Side-chain swaps in a minibinder against a bacterial Aha1-like protein

The target is a bacterial Activator of Hsp90 ATPase homologue 1/2-like C-terminal domain-containing protein, and the binder is an 86-residue helical miniprotein. All structures and binding outcomes here are computed rather than measured.

Target sequence: MSPQAIKVETIIAAPIEKVWQAYTTPEDIVQWNAASDDWHTPSATVDLREGGIFSSRMEAKDGSMGFDFAGTYTRIETNRLIEYEFGGRHARIEFTPATEGVRVRVTFDPEAENSIEMQRGGWQAILDNFKHHVEANTAG

Starting design: MEKIYTLEDVIELYKKIEELVENSGLDDPKPKLYIDFFLYTMDLLFTWVKENGSLSKEERKRSYELLERMYKKYEKIIEKWKKKKQ

In silico complex, binder last:
Amino acid sequence: MSPQAIKVETIIAAPIEKVWQAYTTPEDIVQWNAASDDWHTPSATVDLREGGIFSSRMEAKDGSMGFDFAGTYTRIETNRLIEYEFGGRHARIEFTPATEGVRVRVTFDPEAENSIEMQRGGWQAILDNFKHHVEANTAG
Amino acid sequence: MEKIYTLEDVIELYKKIEELVENSGLDDPKPKLYIDFFLYTMDLLFTWVKENGSLSKEERKRSYELLERMYKKYEKIIEKWKKKKQ
């Protein structure tokens, strides 16, 4: 991890196994990683093991462009920790018990061209969308 | 003749969108959430570009045109929010 790493976190009111499953299952990923009215994630693949590759297709909804976001898992501790590399940057996702559910903390290396606050806001927004997805599906 | 867009042109327009949103003071949760998601997506795109070398000529054009549409869309969202705030 870079010494300039950015951290975002939330607490999700759900069992830790459900939180983990939603974070790592393609059918869930396409729902929560489709983060705005202008973008969607039509497909995702996950090989959940150290050295395994994940890939998500991300597209503008108007069809104007898309790209494949992919990375390589570097560490996996089921229900506790995921680490991966993406584009020369590192991310760490920590799952810890909390009184109200599961604390999920995402730590990532900043991209050099974007402001720190805009990056924090964007990554916090996707994490909040993930929380919404898990809680909505756990309540039913 | 078709205008040629550089990667720097794309990044510069993206930064104008960041400035537009920041200077507006927009704090309405739902519109702000959508904008933050878009910015997350652009962060991932620029990260992907650095690993894969560059955007093609066509990708630069499409990216720039998308960002132009988003700038206008976010201007309208901000103006609508300001009117409601009165």
């Amino acid at each position: 991890m870079s010494p300039q790493a950015i951290k975002v976190e939330t607490i999700i009111a759900a069992p830790i196994e459900k939180v983990w499953q939603a974070y790592t299952t393609p059918e869930d990923i396409v729902q929560w990683n489709a983060a705005s009215d202008d973008w969607h994630t039509p497909s995702a693949t996950v090989d959940l093991r150290e050295g395994g590759i994940f890939s998500s297709r991300m597209e503008a909804k108007d069809g104007s462009m898309g790209f494949d976001f992919a990375g390589t898992y570097t560490r996996i501790e089921t229900n506790r920790l995921i680490e991966y590399e993406f584009g020369g940057r590192h991310a760490r996702i920590e799952f810890t018990p909390a009184t109200e559910g599961v604390r999920v903390r995402v730590t990532f290396d900043p991209e050099a061209e974007n402001s720190i606050e805009m990056q924090r806001g964007g990554w916090q927004a996707i994490l909040d969308n993930f929380k919404h997805h898990v809680e909505a599906n756990t309540a039913g | 003749m078709e205008k040629i867009y550089t990667l720097e042109d794309v990044i510069e327009l993206y930064k104008k969108i960041e400035e537009l949103v920041e200077n507006s003071g927009l704090d309405d949760p739902k519109p702000k959430l959508y904008i933050d998601f878009f910015l997350y997506t652009m962060d991932l795109l620029f990260t992907w570009v650095k690993e894969n070398g560059s955007l093609s000529k066509e990708e630069r054009k499409r990216s720039y045109e998308l960002l132009e549409r988003m700038y206008k869309k976010y201007e309208k969202i901000i103006e609508k929010w300001k009117k409601k705030k009165q």

Binder helix 2 supplies most of the starting interface. Its F37 and Y40 lie against the target helix bearing I126, its L44 meets target strand residues M58, F67 and F69, and its D43 pairs with target R89. Helices 1 and 3 reach target loops. Each mutant is made from, and compared with, the reference: the best design so far, initially the starting one.

1. D36P/L45G/K73M replaces residues that touch target G121, pack against target M65 and F67, and pair with target D38, respectively. Against the reference, the mutant is at a large predicted disadvantage. It cannot be placed reliably on the target, so its contacts are unknown. Proline may distort helix 2 and G45 gives up a nonpolar side chain, but no swap can be blamed alone.

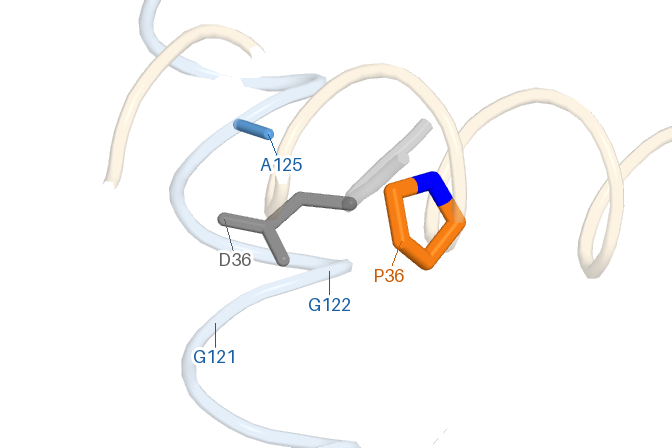
D36P near target G121, G122 and A125, with the mutant overlaid on the earlier pose, the old side chain gray, the new one orange and target residues blue. The close-ups each come from a single predicted structure, whose polar contacts are dashed; the text goes by what most predictions agree on, which may be fewer bonds.

2. Y34N changes a helix 2 tyrosine that rests against target loop residue D37. This mutant is a keeper, predicted to bind far better, and becomes the reference. N34 still touches target D37 and now hydrogen-bonds to its backbone. A short polar side chain probably fits this loop better than a bulky ring.

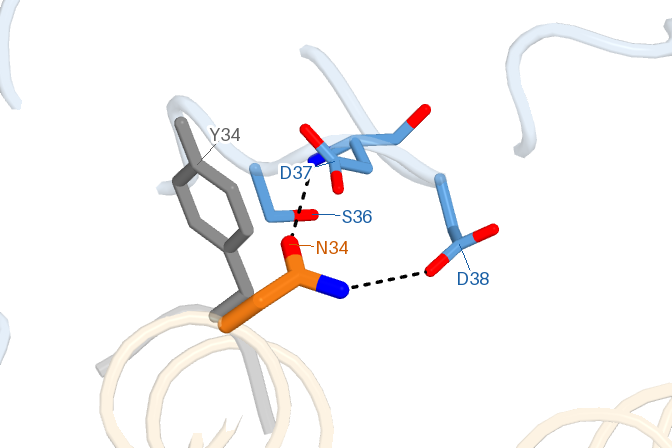
Y34N beside target S36, D37 and D38.

3. D43T replaces the helix 2 aspartate that forms a salt bridge with target R89 and a hydrogen bond with target W123. The prediction is a looser binder, so the reference stays. T43 makes neither bond and touches target N114, while the binder shifts and helix 1 loses contacts with target E113, N114 and S115. The carboxylate seems to anchor the pose in a way neutral threonine cannot.

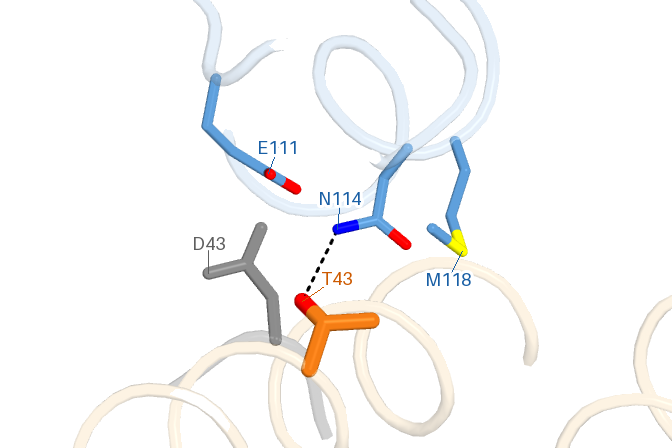
D43T near target E111, N114 and M118, with the old binder overlaid on the new pose.

4. L66H alters a helix 3 leucine lying against target W39 and M65. Predicted binding strength grows, and this mutant becomes the reference. H66 keeps the target M65 contact and hydrogen-bonds to target W39, D62 and S64. Histidine likely fills similar space while satisfying polar groups that leucine cannot.

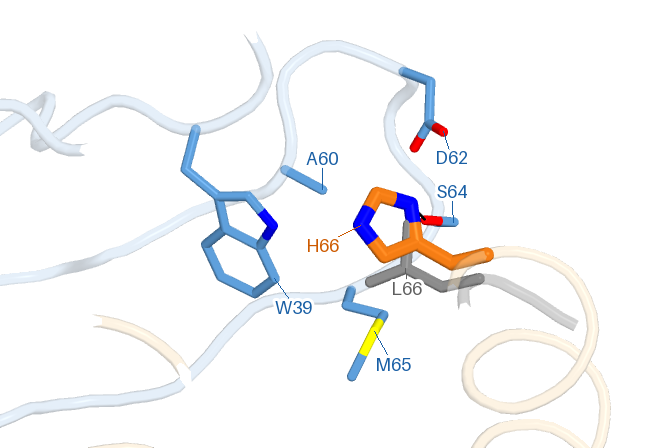
L66H among target W39, A60, D62, S64 and M65.

5. L39M changes a helix 2 leucine that touches target M118. Mutant versus reference is a predicted tie, and the swap is left behind. M39 meets the same methionine, and binder E22 gains a hydrogen bond to target S115. Either nonpolar side chain apparently serves.

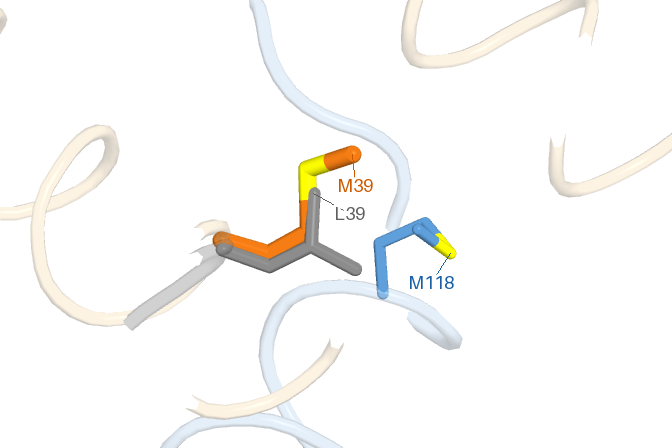
L39M beside target M118.

6. E51K reverses the charge of a helix 2 residue resting on target G87. The mutant shows no gain and no loss in modelled binding, so E51 stays. K51 also rests on target G87, a contact that presumably depends little on charge.

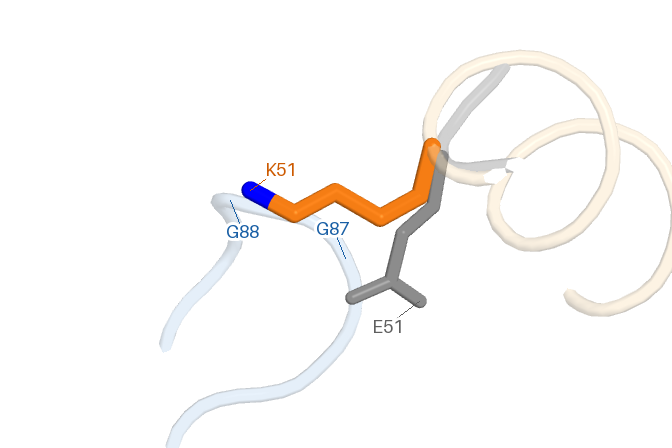
E51K near target G87 and G88.

7. I11K/D36G/F37I spans helices 1 and 2. I11 only grazes target E113, D36 touches target G121, and F37 sits between target loop residues A35 and S36 and helix residues A125, I126 and N129. The prediction is a far tighter binder, which becomes the reference. K11 takes over from binder K15 in a salt bridge with target E113. G36 skims the target helix, and binder L39 loses target M118. I37 keeps the phenylalanine's partners and, like binder T41, now reaches target A34. Smaller side chains may let helix 2 settle closer, though the credit belongs to the swaps together.

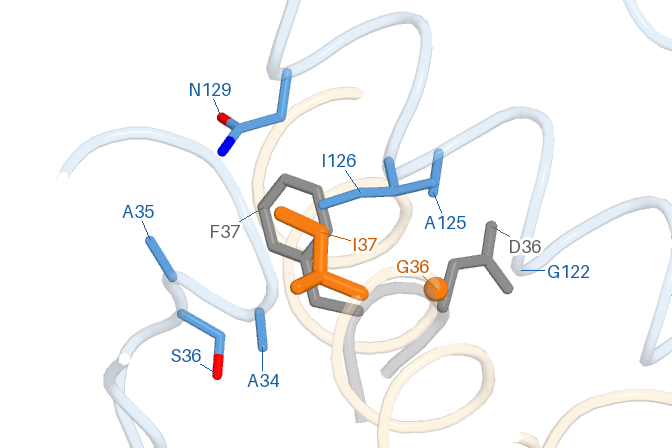
F37I and D36G among target A34, A35, S36, G122, A125, I126 and N129.

8. K73E reverses the charge of a helix 3 lysine paired with target D38. Computed binding strength persists, and the reference is unchanged. E73 has no lasting target contact, which suggests that the salt bridge adds little, as is common for ion pairs open to water.

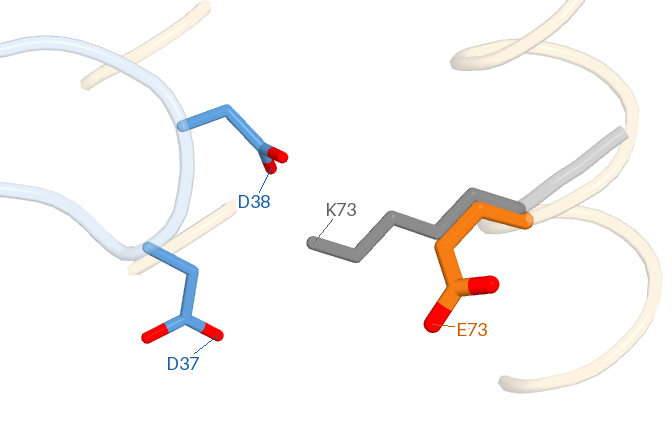
K73E near target D37 and D38.

9. S63T adds a methyl group to a helix 3 serine touching target M65. The predicted comparison with the reference is even, so S63 stays. T63 touches the same residue, and the extra methyl seems to find nothing useful to fill.

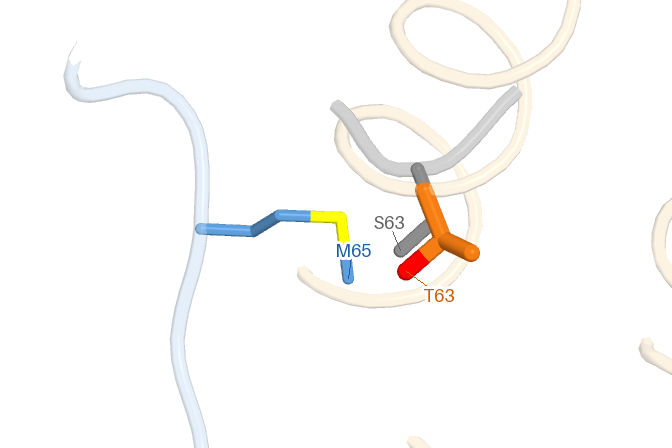
S63T beside target M65.

10. R62Q replaces a helix 3 arginine lying against target S64. This mutant is predicted neither to gain nor to lose, and is set aside. The shorter glutamine hardly reaches target S64, so that contact is probably dispensable.

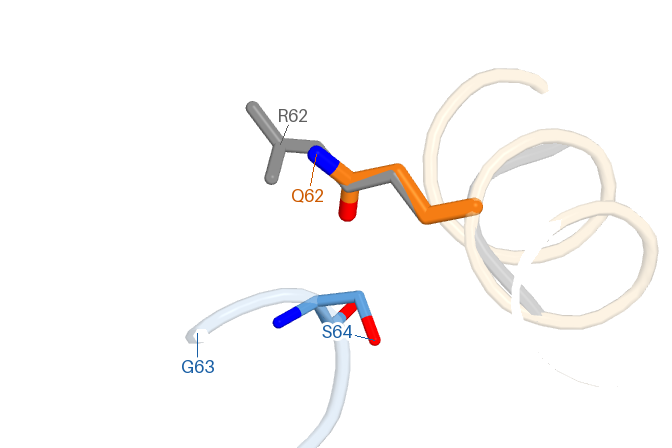
R62Q near target G63 and S64.

11. E22D/I37A/L44G shortens three side chains. E22 on helix 1 touches target M118, I37 fills the space between the target's A34 loop and I126 helix, and L44 meets target M58, F67, F69 and F86. A looser binder is predicted, and the reference stands. D22 keeps its contact, but A37 retains only target S36, and G44 just brushes target F67 and F69. Lost nonpolar packing is the likely cost, though the swaps are not tested separately.

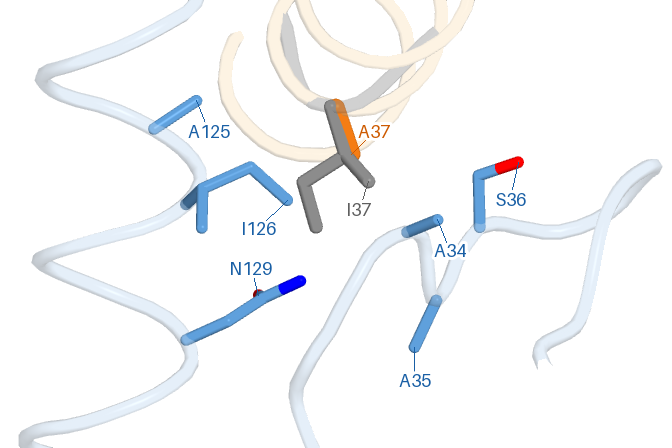
I37A among target A34, A35, S36, A125, I126 and N129.

12. T41S trims a helix 2 threonine that contacts target A34, W39 and F67. Modelled binding strength holds level, and T41 stays. S41 keeps only target W39, and binder F38 loses its packing there. New contacts, including binder M42 with target M65 and binder Y74 with target D38, may offset the losses.

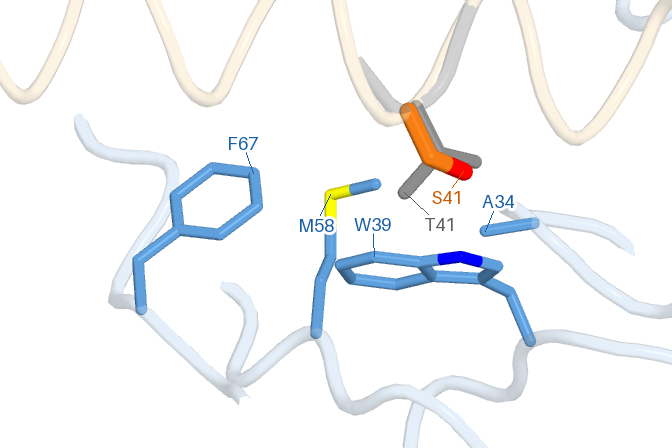
T41S among target A34, W39, M58 and F67.

13. K15S shortens a helix 1 lysine that now only grazes target E113 and N114. Neither mutant nor reference has a predicted advantage, so K15 remains. S15 makes no persistent target contact. With binder K11 already paired to target E113, there is probably little to lose.

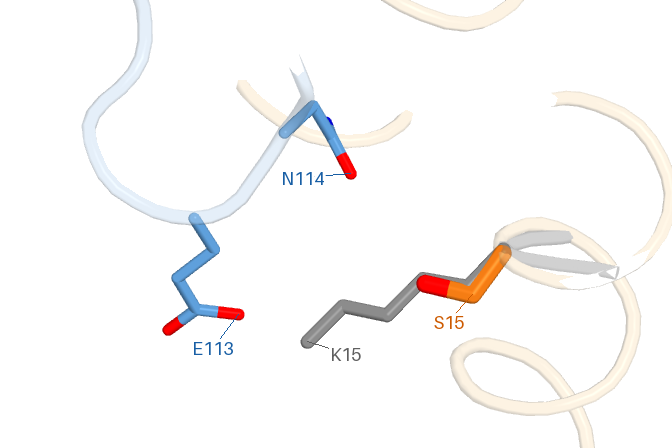
K15S near target E113 and N114.

14. L33K/N34D/L45F changes helix 2, where L33 touches target A125, N34 hydrogen-bonds to target D37, and L45 touches target F67. The mutant brings no net change in expected binding and is not carried forward. K33 hydrogen-bonds to target N129, and F45 reaches target M65 as well as F67. D34 keeps the backbone hydrogen bond but puts negative charge near target D37 and D38. Added contacts and repulsion may cancel.

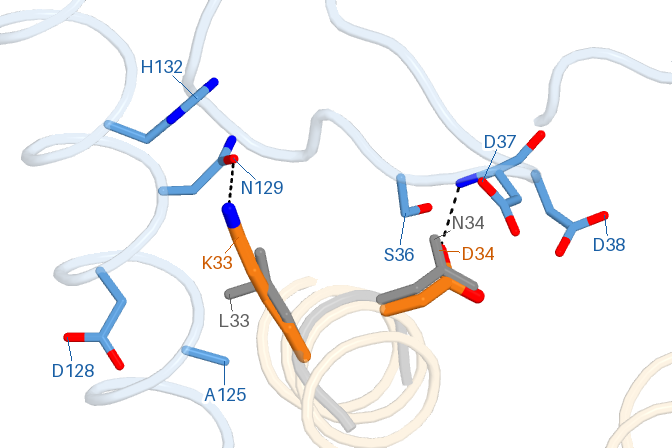
N34D and L33K near target S36, D37, D38, A125, D128, N129 and H132.

15. T41I makes the binder residue facing target A34, W39 and F67 larger and nonpolar. The binder is predicted to be on par with the reference, which stays. I41 touches the same residues. Taken with the serine result, this suggests a site that tolerates modest changes in size and polarity.

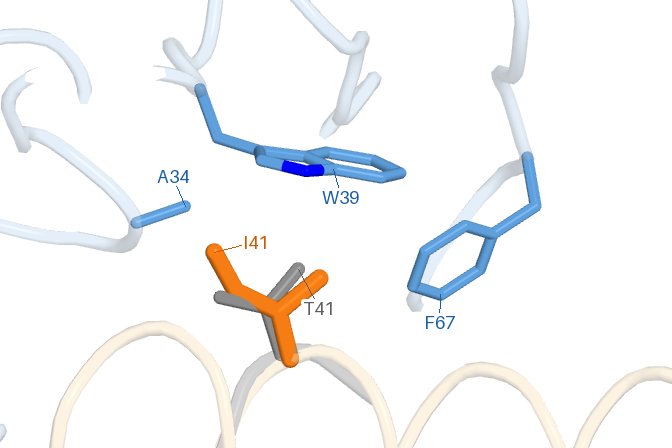
T41I among target A34, W39 and F67.

16. F38L replaces a helix 2 phenylalanine packed against target W39. Predicted binding strength shrinks, so F38 stays. L38 scarcely reaches the tryptophan, and binder E8 comes near the like-charged target E113. The broad ring probably suits this site better, although T41S loses the same packing without penalty, so that contact alone does not explain the result.

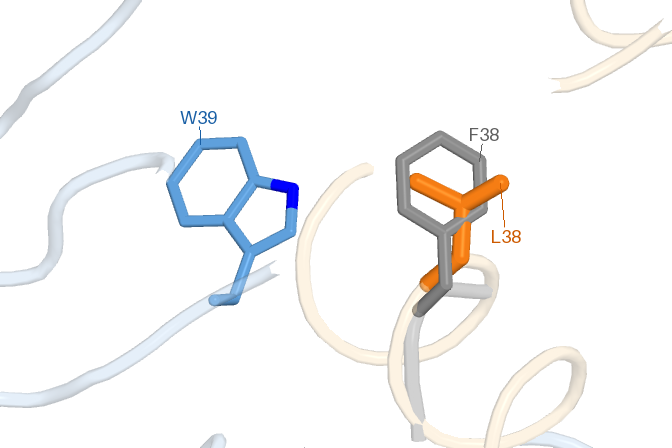
F38L beside target W39.

The best design carries I11K/Y34N/D36G/F37I/L66H. It is predicted to bind far better than the starting design, and its interface is modelled with confidence.

Final sequence: MEKIYTLEDVKELYKKIEELVENSGLDDPKPKLNIGIFLYTMDLLFTWVKENGSLSKEERKRSYEHLERMYKKYEKIIEKWKKKKQ

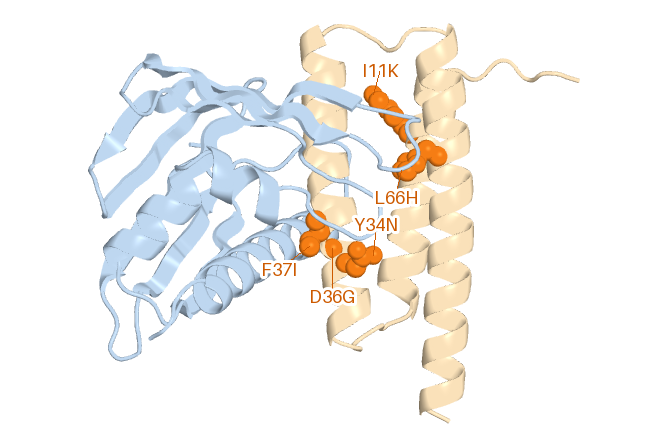
The whole final complex, with the target pale blue, the binder pale orange and side chains that differ from the start as orange spheres.

For this target, the predictions favor an interface carried by binder helix 2. They favor nonpolar bulk at I37, between the target's A34 loop and I126 helix, and at L44, over the strands around target F67, although both are tested only in combination. They also favor an aromatic ring at 38 beside target W39, aspartate at 43 for target R89 and W123, and a short polar residue at 34 that bonds to the target D37 backbone. Binder Y40, T47 and W48 contact the target too but are never varied.

On the flanking helices, the predictions favor a hydrogen-bonding histidine at 66 and, in company with G36 and I37, a lysine at 11 facing target E113. Binder positions 15, 39, 41, 51, 62, 63 and 73 tolerate the single swaps tried. The changes to avoid, by prediction, are losing the carboxylate at 43 or the ring at 38, hollowing out 37 and 44 together, and combining proline at 36 with glycine at 45.